The target is a VapC family toxin from a Gemmatimonadota bacterium, the toxin half of a type II toxin-antitoxin system. Toxins of this family typically cut RNA.

Target sequence: MNMVIDTSAIIASVMRGPERDALAEAASGHVLIAPGFVRWEVCQALSVMIRQKGIDVVEARRGMEILDNIPLRYVDVDMEQVLSIASRMKGVAADAFLLETAVRYNAPLLTLDRSLGRAAESLGIDVVRMGNQGG

The site is built mostly from helices, with a few loops at its edges. Its middle is greasy: the target's I11, A12, A45, V48 and M49. Around that lie charged and polar residues: E41, R51, Q52 and E59, with D113 and R114 at one edge. The binder is a nanobody, numbered here sequentially along its chain.

Starting design: QVQLAESGGGLVQPGGSLRLSCSASGGIDDFMSVGWYRQAPGKQRELVASILLLGGGRTNYADSVKGRFTISRDNVEKRVYLEMNNLKPEDTAVYYCNAVLASREYWGQGTQVTVSS

Predicted complex (target, then binder):
Amino acid sequence: MNMVIDTSAIIASVMRGPERDALAEAASGHVLIAPGFVRWEVCQALSVMIRQKGIDVVEARRGMEILDNIPLRYVDVDMEQVLSIASRMKGVAADAFLLETAVRYNAPLLTLDRSLGRAAESLGIDVVRMGNQGG
Amino acid sequence: QVQLAESGGGLVQPGGSLRLSCSASGGIDDFMSVGWYRQAPGKQRELVASILLLGGGRTNYADSVKGRFTISRDNVEKRVYLEMNNLKPEDTAVYYCNAVLASREYWGQGTQVTVSS
């Protein structure tokens, strides 16, 4: 069965040990998929964290290496459907890529982003939460 | 659309303390990282402190504020704080909250901190 994973869940997995174990448990029995844009989003988020001095470039490079070793299938999106979803939804345009992928593959969405999760639910997409359980 | 809001600025005497607060319209705890920046008149905006929310709460501080400022998160109130102690006139600036969510970087409108006798 397919499962869509977003940037927030990926970063939590590559940066935090406890979230990595929870990610592996939630994804068990599924094929992880994401639009190719997600790889760019991960890199962009890491670059801001470098600028904020939260991590250094060595750690960011390691995070990208960990991502590249996750068995994740990058899939194409239908750009016309992405724009259609974006026109109907409140939120950032990047969310529409993930929502389009989940709809097209009839797949649940794995995310730590509550706003994306709510948007997914409004489209009938099942959301698997890895939300912070006390900190 | 996510909006960040800062609060807690004000006028304080040298040696005093303030606590700045940053909140987001969907909750700050969804964000990957949060930073506090400041900008004094005629100067470039500079990083003051940051906290990596997805990295176990790892923090970083500018050398000029180490030991005096503390950045922290409160998951119950869904806020990120900047505790500023032993304030000096050179800490006078507009302080901005900056946060990263997925592919987006967000900024608040800023809160004024003035340290003056």
């Amino acid at each position: 069965m397919n499962m869509v994973i977003d940037t927030s869940a990926i970063i939590a997995s590559v940066m935090r040990g406890p979230e990595r174990d929870a990610l592996a448990e939630a994804a068990s029995g599924h094929v992880l998929i994401a639009p190719g844009f997600v790889r760019w989003e991960v890199c962009q988020a890491l670059s801001v964290m470098i600028r904020q001095k939260g991590i250094d470039v060595v750690e960011a490079r390691r995070g990208m290496e960990i991502l590249d070793n996750i068995p994740l299938r990058y899939v194409d999106v239908d750009m016309e459907q992405v724009l259609s979803i974006a026109s109907r939804m409140k939120g950032v345009a990047a969310d529409a890529f993930l929502l389009e992928t989940a709809v097209r593959y009839n797949a649940p969405l794995l995310t730590l982003d509550r706003s994306l999760g709510r948007a997914a639910e409004s489209l009938g997409i099942d959301v698997v939460r890895m939300g912070n359980q006390g900190g | 659309q996510v909006q960040l809001a800062e609060s807690g600025g004000g006028l304080v005497q040298p040696g005093g303390s303030l606590r700045l607060s940053c909140s987001a319209s969907g909750g700050i705890d969804d964000f990957m990282s949060v930073g506090w920046y400041r900008q004094a008149p005629g100067k470039q905006r500079e990083l003051v402190a940051s906290i990596l929310l997805l990295g176990g709460g790892r923090t970083n501080y500018a050398d000029s504020v180490k030991g005096r400022f503390t950045i922290s998160r409160d998951n119950v109130e869904k806020r990120v704080y900047l505790e500023m102690n032993n304030l000096k006139p050179e800490d006078t600036a507009v302080y901005y909250c900056n946060a990263v969510l997925a592919s987006r970087e967000y900024w608040g409108q800023g809160t004024q901190v003035t340290v003056s006798s």

Everything below, structures and binding effects alike, comes from computation; it is plausible, but nobody has measured it. Each trial changes the parent, the best design so far, and a change is kept only if the prediction improves.

Problem: Trial 1 makes V100I+E105H, both in CDR3. One swaps a greasy side chain for a slightly larger one, the other an acid for a histidine. Does the parent gain?

Solution: No, the double mutant is far less likely to bind, by the model, and the parent stays. In the parent, V100 rests against the target's V48 and E105 forms a salt bridge with the target's R51. Neither replacement settles into a reliable position. Losing the acid that pairs with R51 is a likely part of the damage, but the two mutations are not separated.

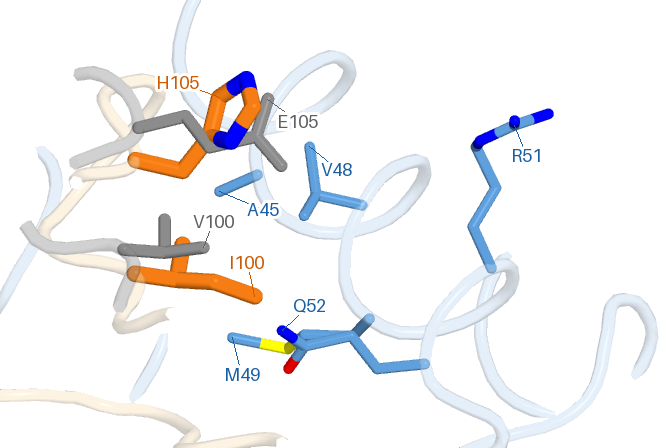
Close-up of V100I+E105H, with the old side chains in gray, the new ones in orange and the target's A45, V48, M49, R51 and Q52 in blue. Throughout, dashed lines are the polar contacts of just the one model drawn; the text goes by what most predictions agree on, which may be fewer bonds.

Problem: Trial 2 makes D30E in CDR1 and G55P in CDR2. How does the parent respond to a longer acid and a stiffer loop residue?

Solution: The pair is predicted to be harmless, with no real gain, so the parent is unchanged. D30 forms a salt bridge with the target's R114 and its side chain hydrogen-bonds to that residue's backbone. E30 keeps both, though it also sits near the like-charged D113. P55 gains contact with the target's R16. Keeping the negative charge probably explains why so little changes.

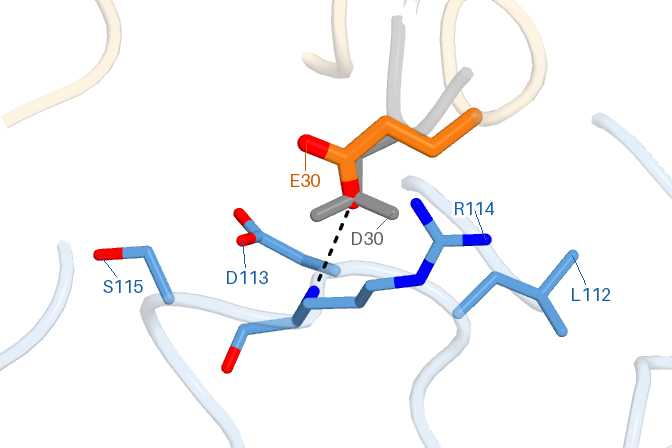
Close-up of D30E beside the target's L112, D113, R114 and S115.

Problem: Trial 3 makes D29N in CDR1, which removes a negative charge and keeps nearly the same size. What does that cost?

Solution: Next to nothing: computed binding stays about level, and the parent is kept. D29 forms a salt bridge with the target's R114, while N29 holds no steady contact with the target. The neighbouring D30 also pairs with R114, which may be why the loss is tolerated.

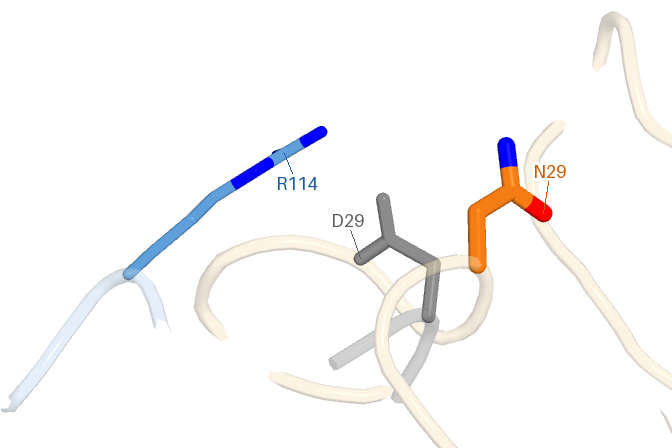
Close-up of D29N beside the target's R114.

Problem: Trial 4 makes V100L, a single mutation that lengthens a greasy side chain in CDR3. Is the extra reach useful?

Solution: Yes, L100 comes out ahead in the prediction and becomes part of the new parent. V100 touches only V48 on the target; L100 touches A45, V48 and M49. Since this is the only mutation, the gain belongs to it, and the likely reason is that a larger greasy side chain covers more of the target's greasy middle.

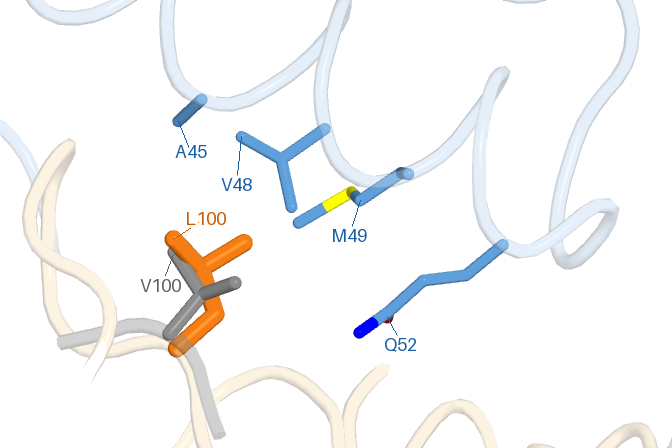
Close-up of V100L beside the target's A45, V48, M49 and Q52.

Problem: Trial 5 returns to D29N and adds G55D in CDR2, so one negative charge goes and another arrives elsewhere. Where does the balance fall?

Solution: About even, with computed binding essentially unmoved, and the parent carries on. N29 again gives up the salt bridge with the target's R114. G55 only grazes the target's G17 and P18, while D55 comes near E59, a like charge that should be mildly unwelcome. Any such penalty is too small to show here.

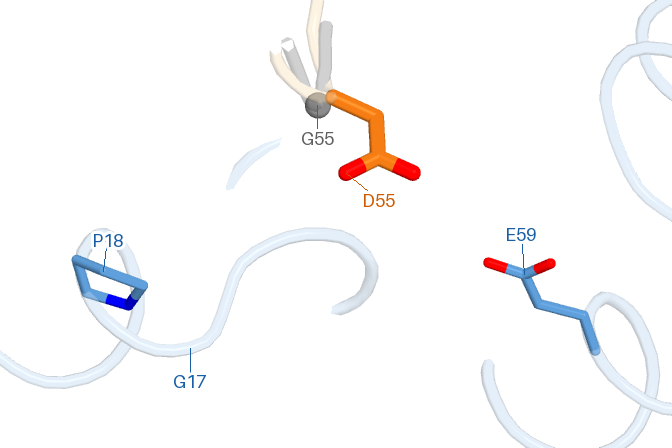
Close-up of G55D beside the target's G17, P18 and E59.

Problem: Trial 6 makes D30E in CDR1 and E105W in CDR3, the second trading an acid for a large aromatic. What happens to the parent?

Solution: Computed binding goes far down, and the parent stands. E105 touches the target's V48 and forms a salt bridge with R51; W105 keeps the first contact and loses the second. E30 loses its salt bridge with R114 but still hydrogen-bonds to that residue's backbone. D30E was harmless beside G55P in an earlier parent, so suspicion leans toward the lost charge at 105, without proof.

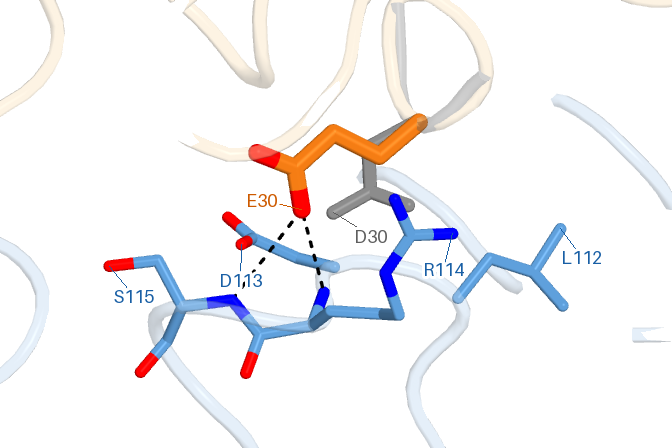
Close-up of D30E beside the target's L112, D113, R114 and S115.

Problem: Trial 7 makes L52K in CDR2, a greasy side chain exchanged for a positively charged one. Can the parent absorb it?

Solution: It cannot, by the model: this single mutation is predicted to be very harmful, and it is dropped. L52 rests on the target's M49, whereas K52 finds no reliable position. A charged side chain is a poor match for a greasy neighbour, which is the likely reason.

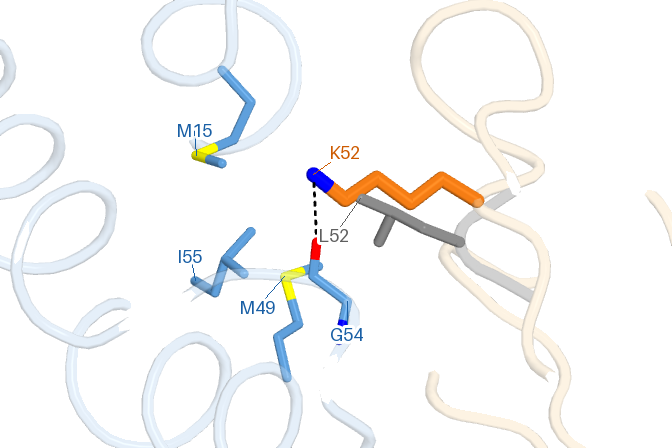
Close-up of L52K beside the target's M15, M49, G54 and I55.

Problem: Trial 8 makes R58F in CDR2 and E105L in CDR3, so a positive and a negative charge both give way to greasy side chains. Is that a fair trade?

Solution: The double mutant comes out behind in the prediction, and the parent remains. R58 forms a salt bridge with the target's E59 and its side chain hydrogen-bonds to the backbone of G54; F58 only brushes G54. L105 still touches V48 but loses the salt bridge with R51. Two charge pairs vanish together, which fits the drop, though the share of each is unknown.

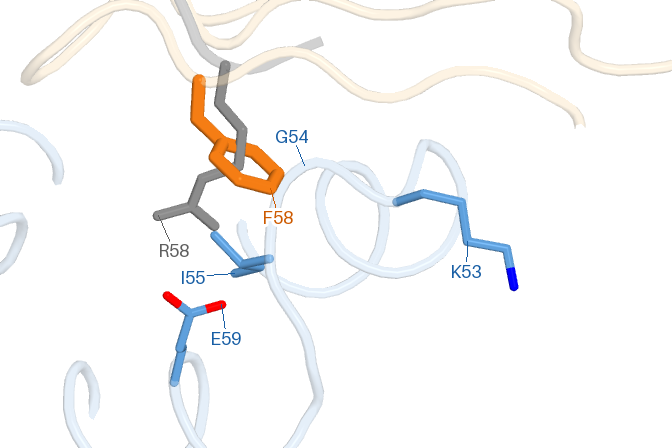
Close-up of R58F beside the target's K53, G54, I55 and E59.

Problem: Trial 9 makes D30Y in CDR1 and N98R in CDR3, both to much larger side chains. Does the interface have room?

Solution: The model suggests not: the pair is far less likely to bind, and the parent is retained. D30 pairs with the target's R114, and N98 hydrogen-bonds to Q52. Neither Y30 nor R98 takes up a reliable position. Size may be the trouble, along with the lost negative charge at 30, but the trial cannot say which mutation does more harm.

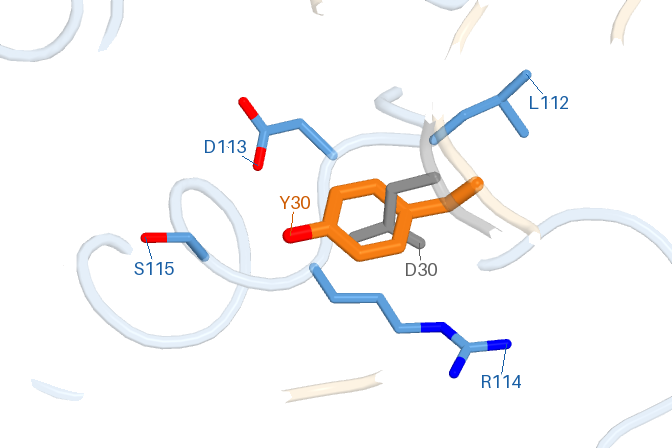
Close-up of D30Y beside the target's L112, D113, R114 and S115.

Problem: Trial 10 makes L100V+S103F in CDR3, shortening one side chain and putting a bulky aromatic in place of a small polar one. How does the parent fare?

Solution: It is much worse off in the prediction, so neither mutation is kept. V100 falls back to touching V48 alone, without A45 and M49. S103 hydrogen-bonds to the target's E41; F103 loses that bond while touching T7, S8 and E41. L100V undoes the gain of trial 4, so some loss is expected from it; S103F probably adds to it, because a greasy ring cannot replace the hydrogen bond.

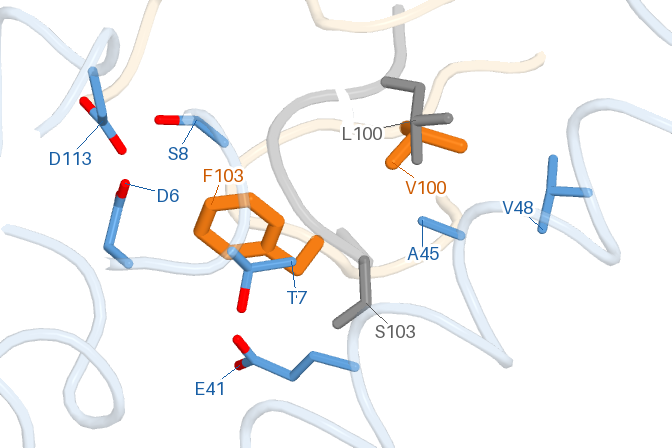
Close-up of L100V+S103F beside the target's D6, T7, S8, E41, A45, V48 and D113.

Problem: Trial 11 makes D29S+D30S, removing both neighbouring acids from CDR1. Does the parent need them?

Solution: Not visibly here: the pair is predicted to be harmless, and the parent does not change. Both salt bridges with the target's R114 go. In their place, S29 hydrogen-bonds to R114, and the side chain of S30 to the backbone of L112 and R114. These new polar contacts may offset the lost charge.

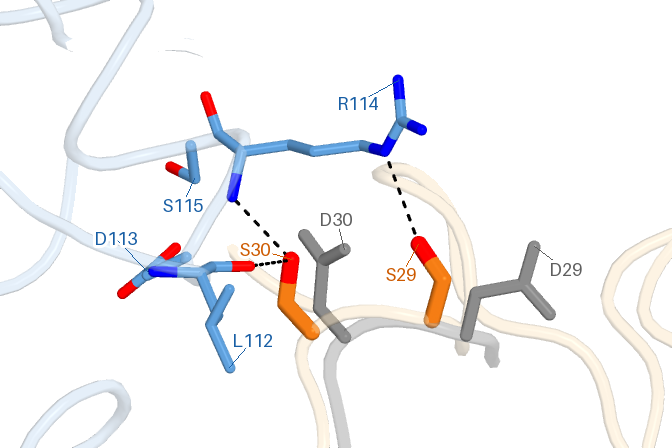
Close-up of D29S+D30S beside the target's L112, D113, R114 and S115.

Problem: Trial 12 makes L54I in CDR2, a change of shape at equal size, and A102G in CDR3, which removes a small side chain. What do they do together?

Solution: Together they are more likely to bind, by the model, and both enter the parent. I54 touches the target's I11 and A12 just as L54 does. A102 touches T7, a contact G102 gives up and the neighbouring S103 picks up. Other contacts shift in both directions, so they do not clearly explain the gain, and neither mutation can claim it alone.

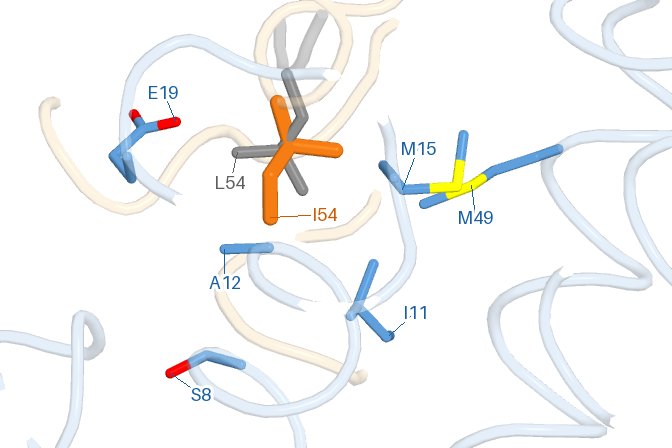
Close-up of L54I beside the target's S8, I11, A12, M15, E19 and M49.

Problem: Trial 13 makes D30A in CDR1 and G102D in CDR3, so an acid leaves one loop and another appears in a second. Does moving the charge help?

Solution: Computed binding goes down, and the parent holds. A30 still touches the target's R114 but loses the hydrogen bond to its backbone. D102 touches T7 and hydrogen-bonds to the backbone of S8, yet it sits close to the target's acids D6, E41, D95 and D113. That repulsion is a likely handicap, though D30A may share the blame.

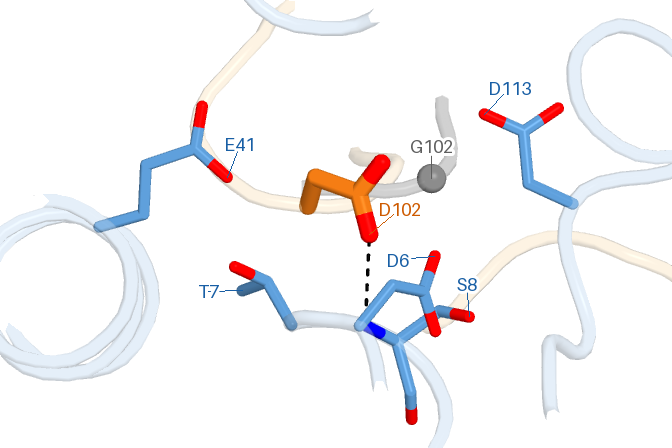
Close-up of G102D beside the target's D6, T7, S8, E41 and D113.

Problem: Trial 14 makes D30S alone, in the parent that now carries I54 and G102. Is serine acceptable at this CDR1 position?

Solution: This time the mutation is predicted to be harmful, and D30 stays. D30 touches the target's D113 and R114, and its side chain hydrogen-bonds to the backbone of R114; S30 merely grazes L112 and R114. The lost hydrogen bond is a likely reason. In trial 11 serine came with D29S in an earlier parent and kept such bonds, so the effect appears to depend on its surroundings.

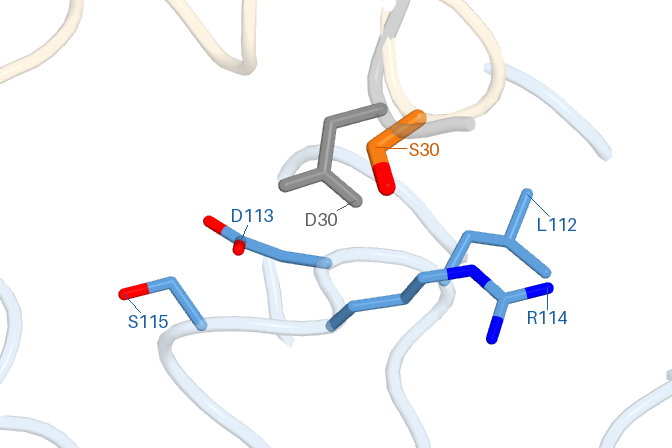
Close-up of D30S beside the target's L112, D113, R114 and S115.

Problem: Trial 15 makes M32F in CDR1 and G102A in CDR3, bringing in an aromatic ring and restoring the earlier alanine. Does the parent improve?

Solution: No, the double mutant falls behind in the prediction and is set aside. M32 touches the target's S8 and I11; F32 touches those and also T7, A45 and M49. A102 gains contact with E41. More contact with a worse result means the contacts do not explain this one, and the two mutations remain entangled.

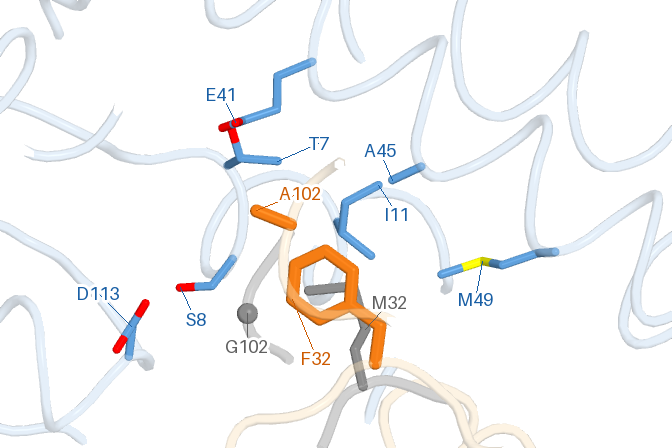
Close-up of M32F+G102A beside the target's T7, S8, I11, E41, A45, M49 and D113.

Problem: Trial 16 makes R104Q in CDR3, replacing a positive charge with a neutral polar side chain. Is the charge needed?

Solution: It seems to be, since Q104 is less likely to bind, by the model, and the parent keeps R104. Both side chains touch the target's V92, so that contact cannot account for the drop. Loss of the positive charge is a possible reason, but the parent shows no salt bridge here to confirm it.

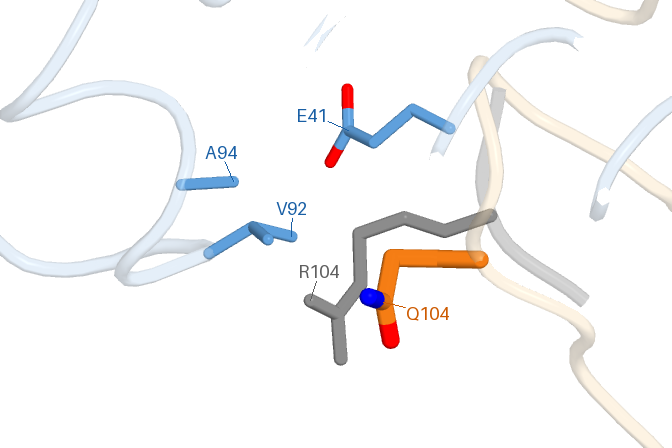
Close-up of R104Q beside the target's E41, V92 and A94.

Problem: Trial 17 makes D30Q in CDR1 and L100F in CDR3, a neutral side chain for an acid and a ring for a leucine. What is the effect on the parent?

Solution: The pair is predicted to be strongly harmful, and the parent is untouched. Q30 still touches the target's R114 but loses the hydrogen bond to its backbone. F100 keeps A45 and V48 and loses M49. The rigid ring may suit this spot less well than leucine, though D30Q clouds the verdict.

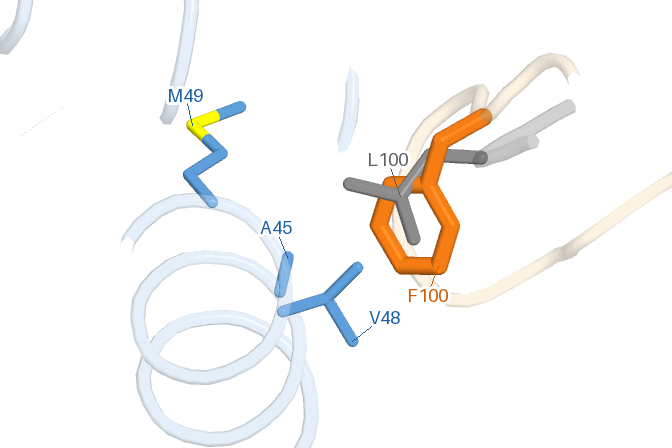
Close-up of L100F beside the target's A45, V48 and M49.

The best design is therefore the starting one with V100L+L54I+A102G, and its computed binding is far above the start.

Final design: QVQLAESGGGLVQPGGSLRLSCSASGGIDDFMSVGWYRQAPGKQRELVASILLIGGGRTNYADSVKGRFTISRDNVEKRVYLEMNNLKPEDTAVYYCNALLGSREYWGQGTQVTVSS

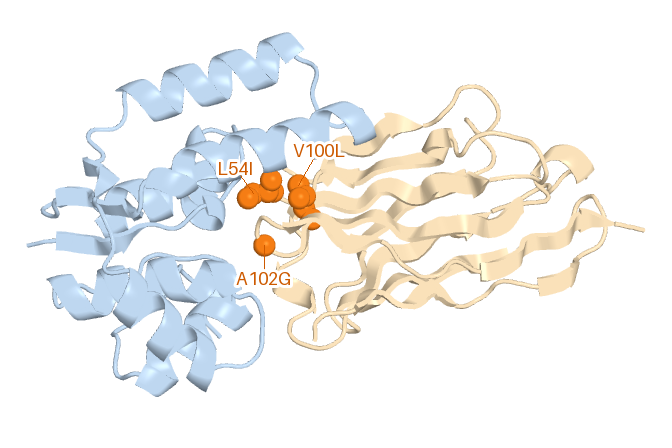
The whole final complex, with the target in pale blue, the binder in pale orange and the side chains that differ from the start as orange spheres.

What does this target want from a binder? The predictions favor greasy side chains over its greasy middle. At 100, leucine beats valine in a clean comparison, while isoleucine and phenylalanine appear only in poor pairs. At 52, keep leucine and avoid lysine. At 54, isoleucine does well, though only tested alongside G102.

Charges matter around that middle. Position 105 favors an acid facing the target's R51: histidine, tryptophan and leucine all do badly there, each beside another mutation. R58 suits the target's E59, and R104 is best left alone. At 30, aspartate is the safest choice, since serine alone is harmful in the later parent, although glutamate and serine were each tolerated in earlier pairs. Position 29 looks more forgiving, but was tested only before the last improvement.

Small side chains seem to suit 98, 102 and 103. The predictions advise against arginine at 98, phenylalanine at 103 and an extra acid at 102, near the target's own acids, though each of these was tried only in a pair. S33 and S50 hydrogen-bond to the target's Q52 and were never varied, so their importance remains open.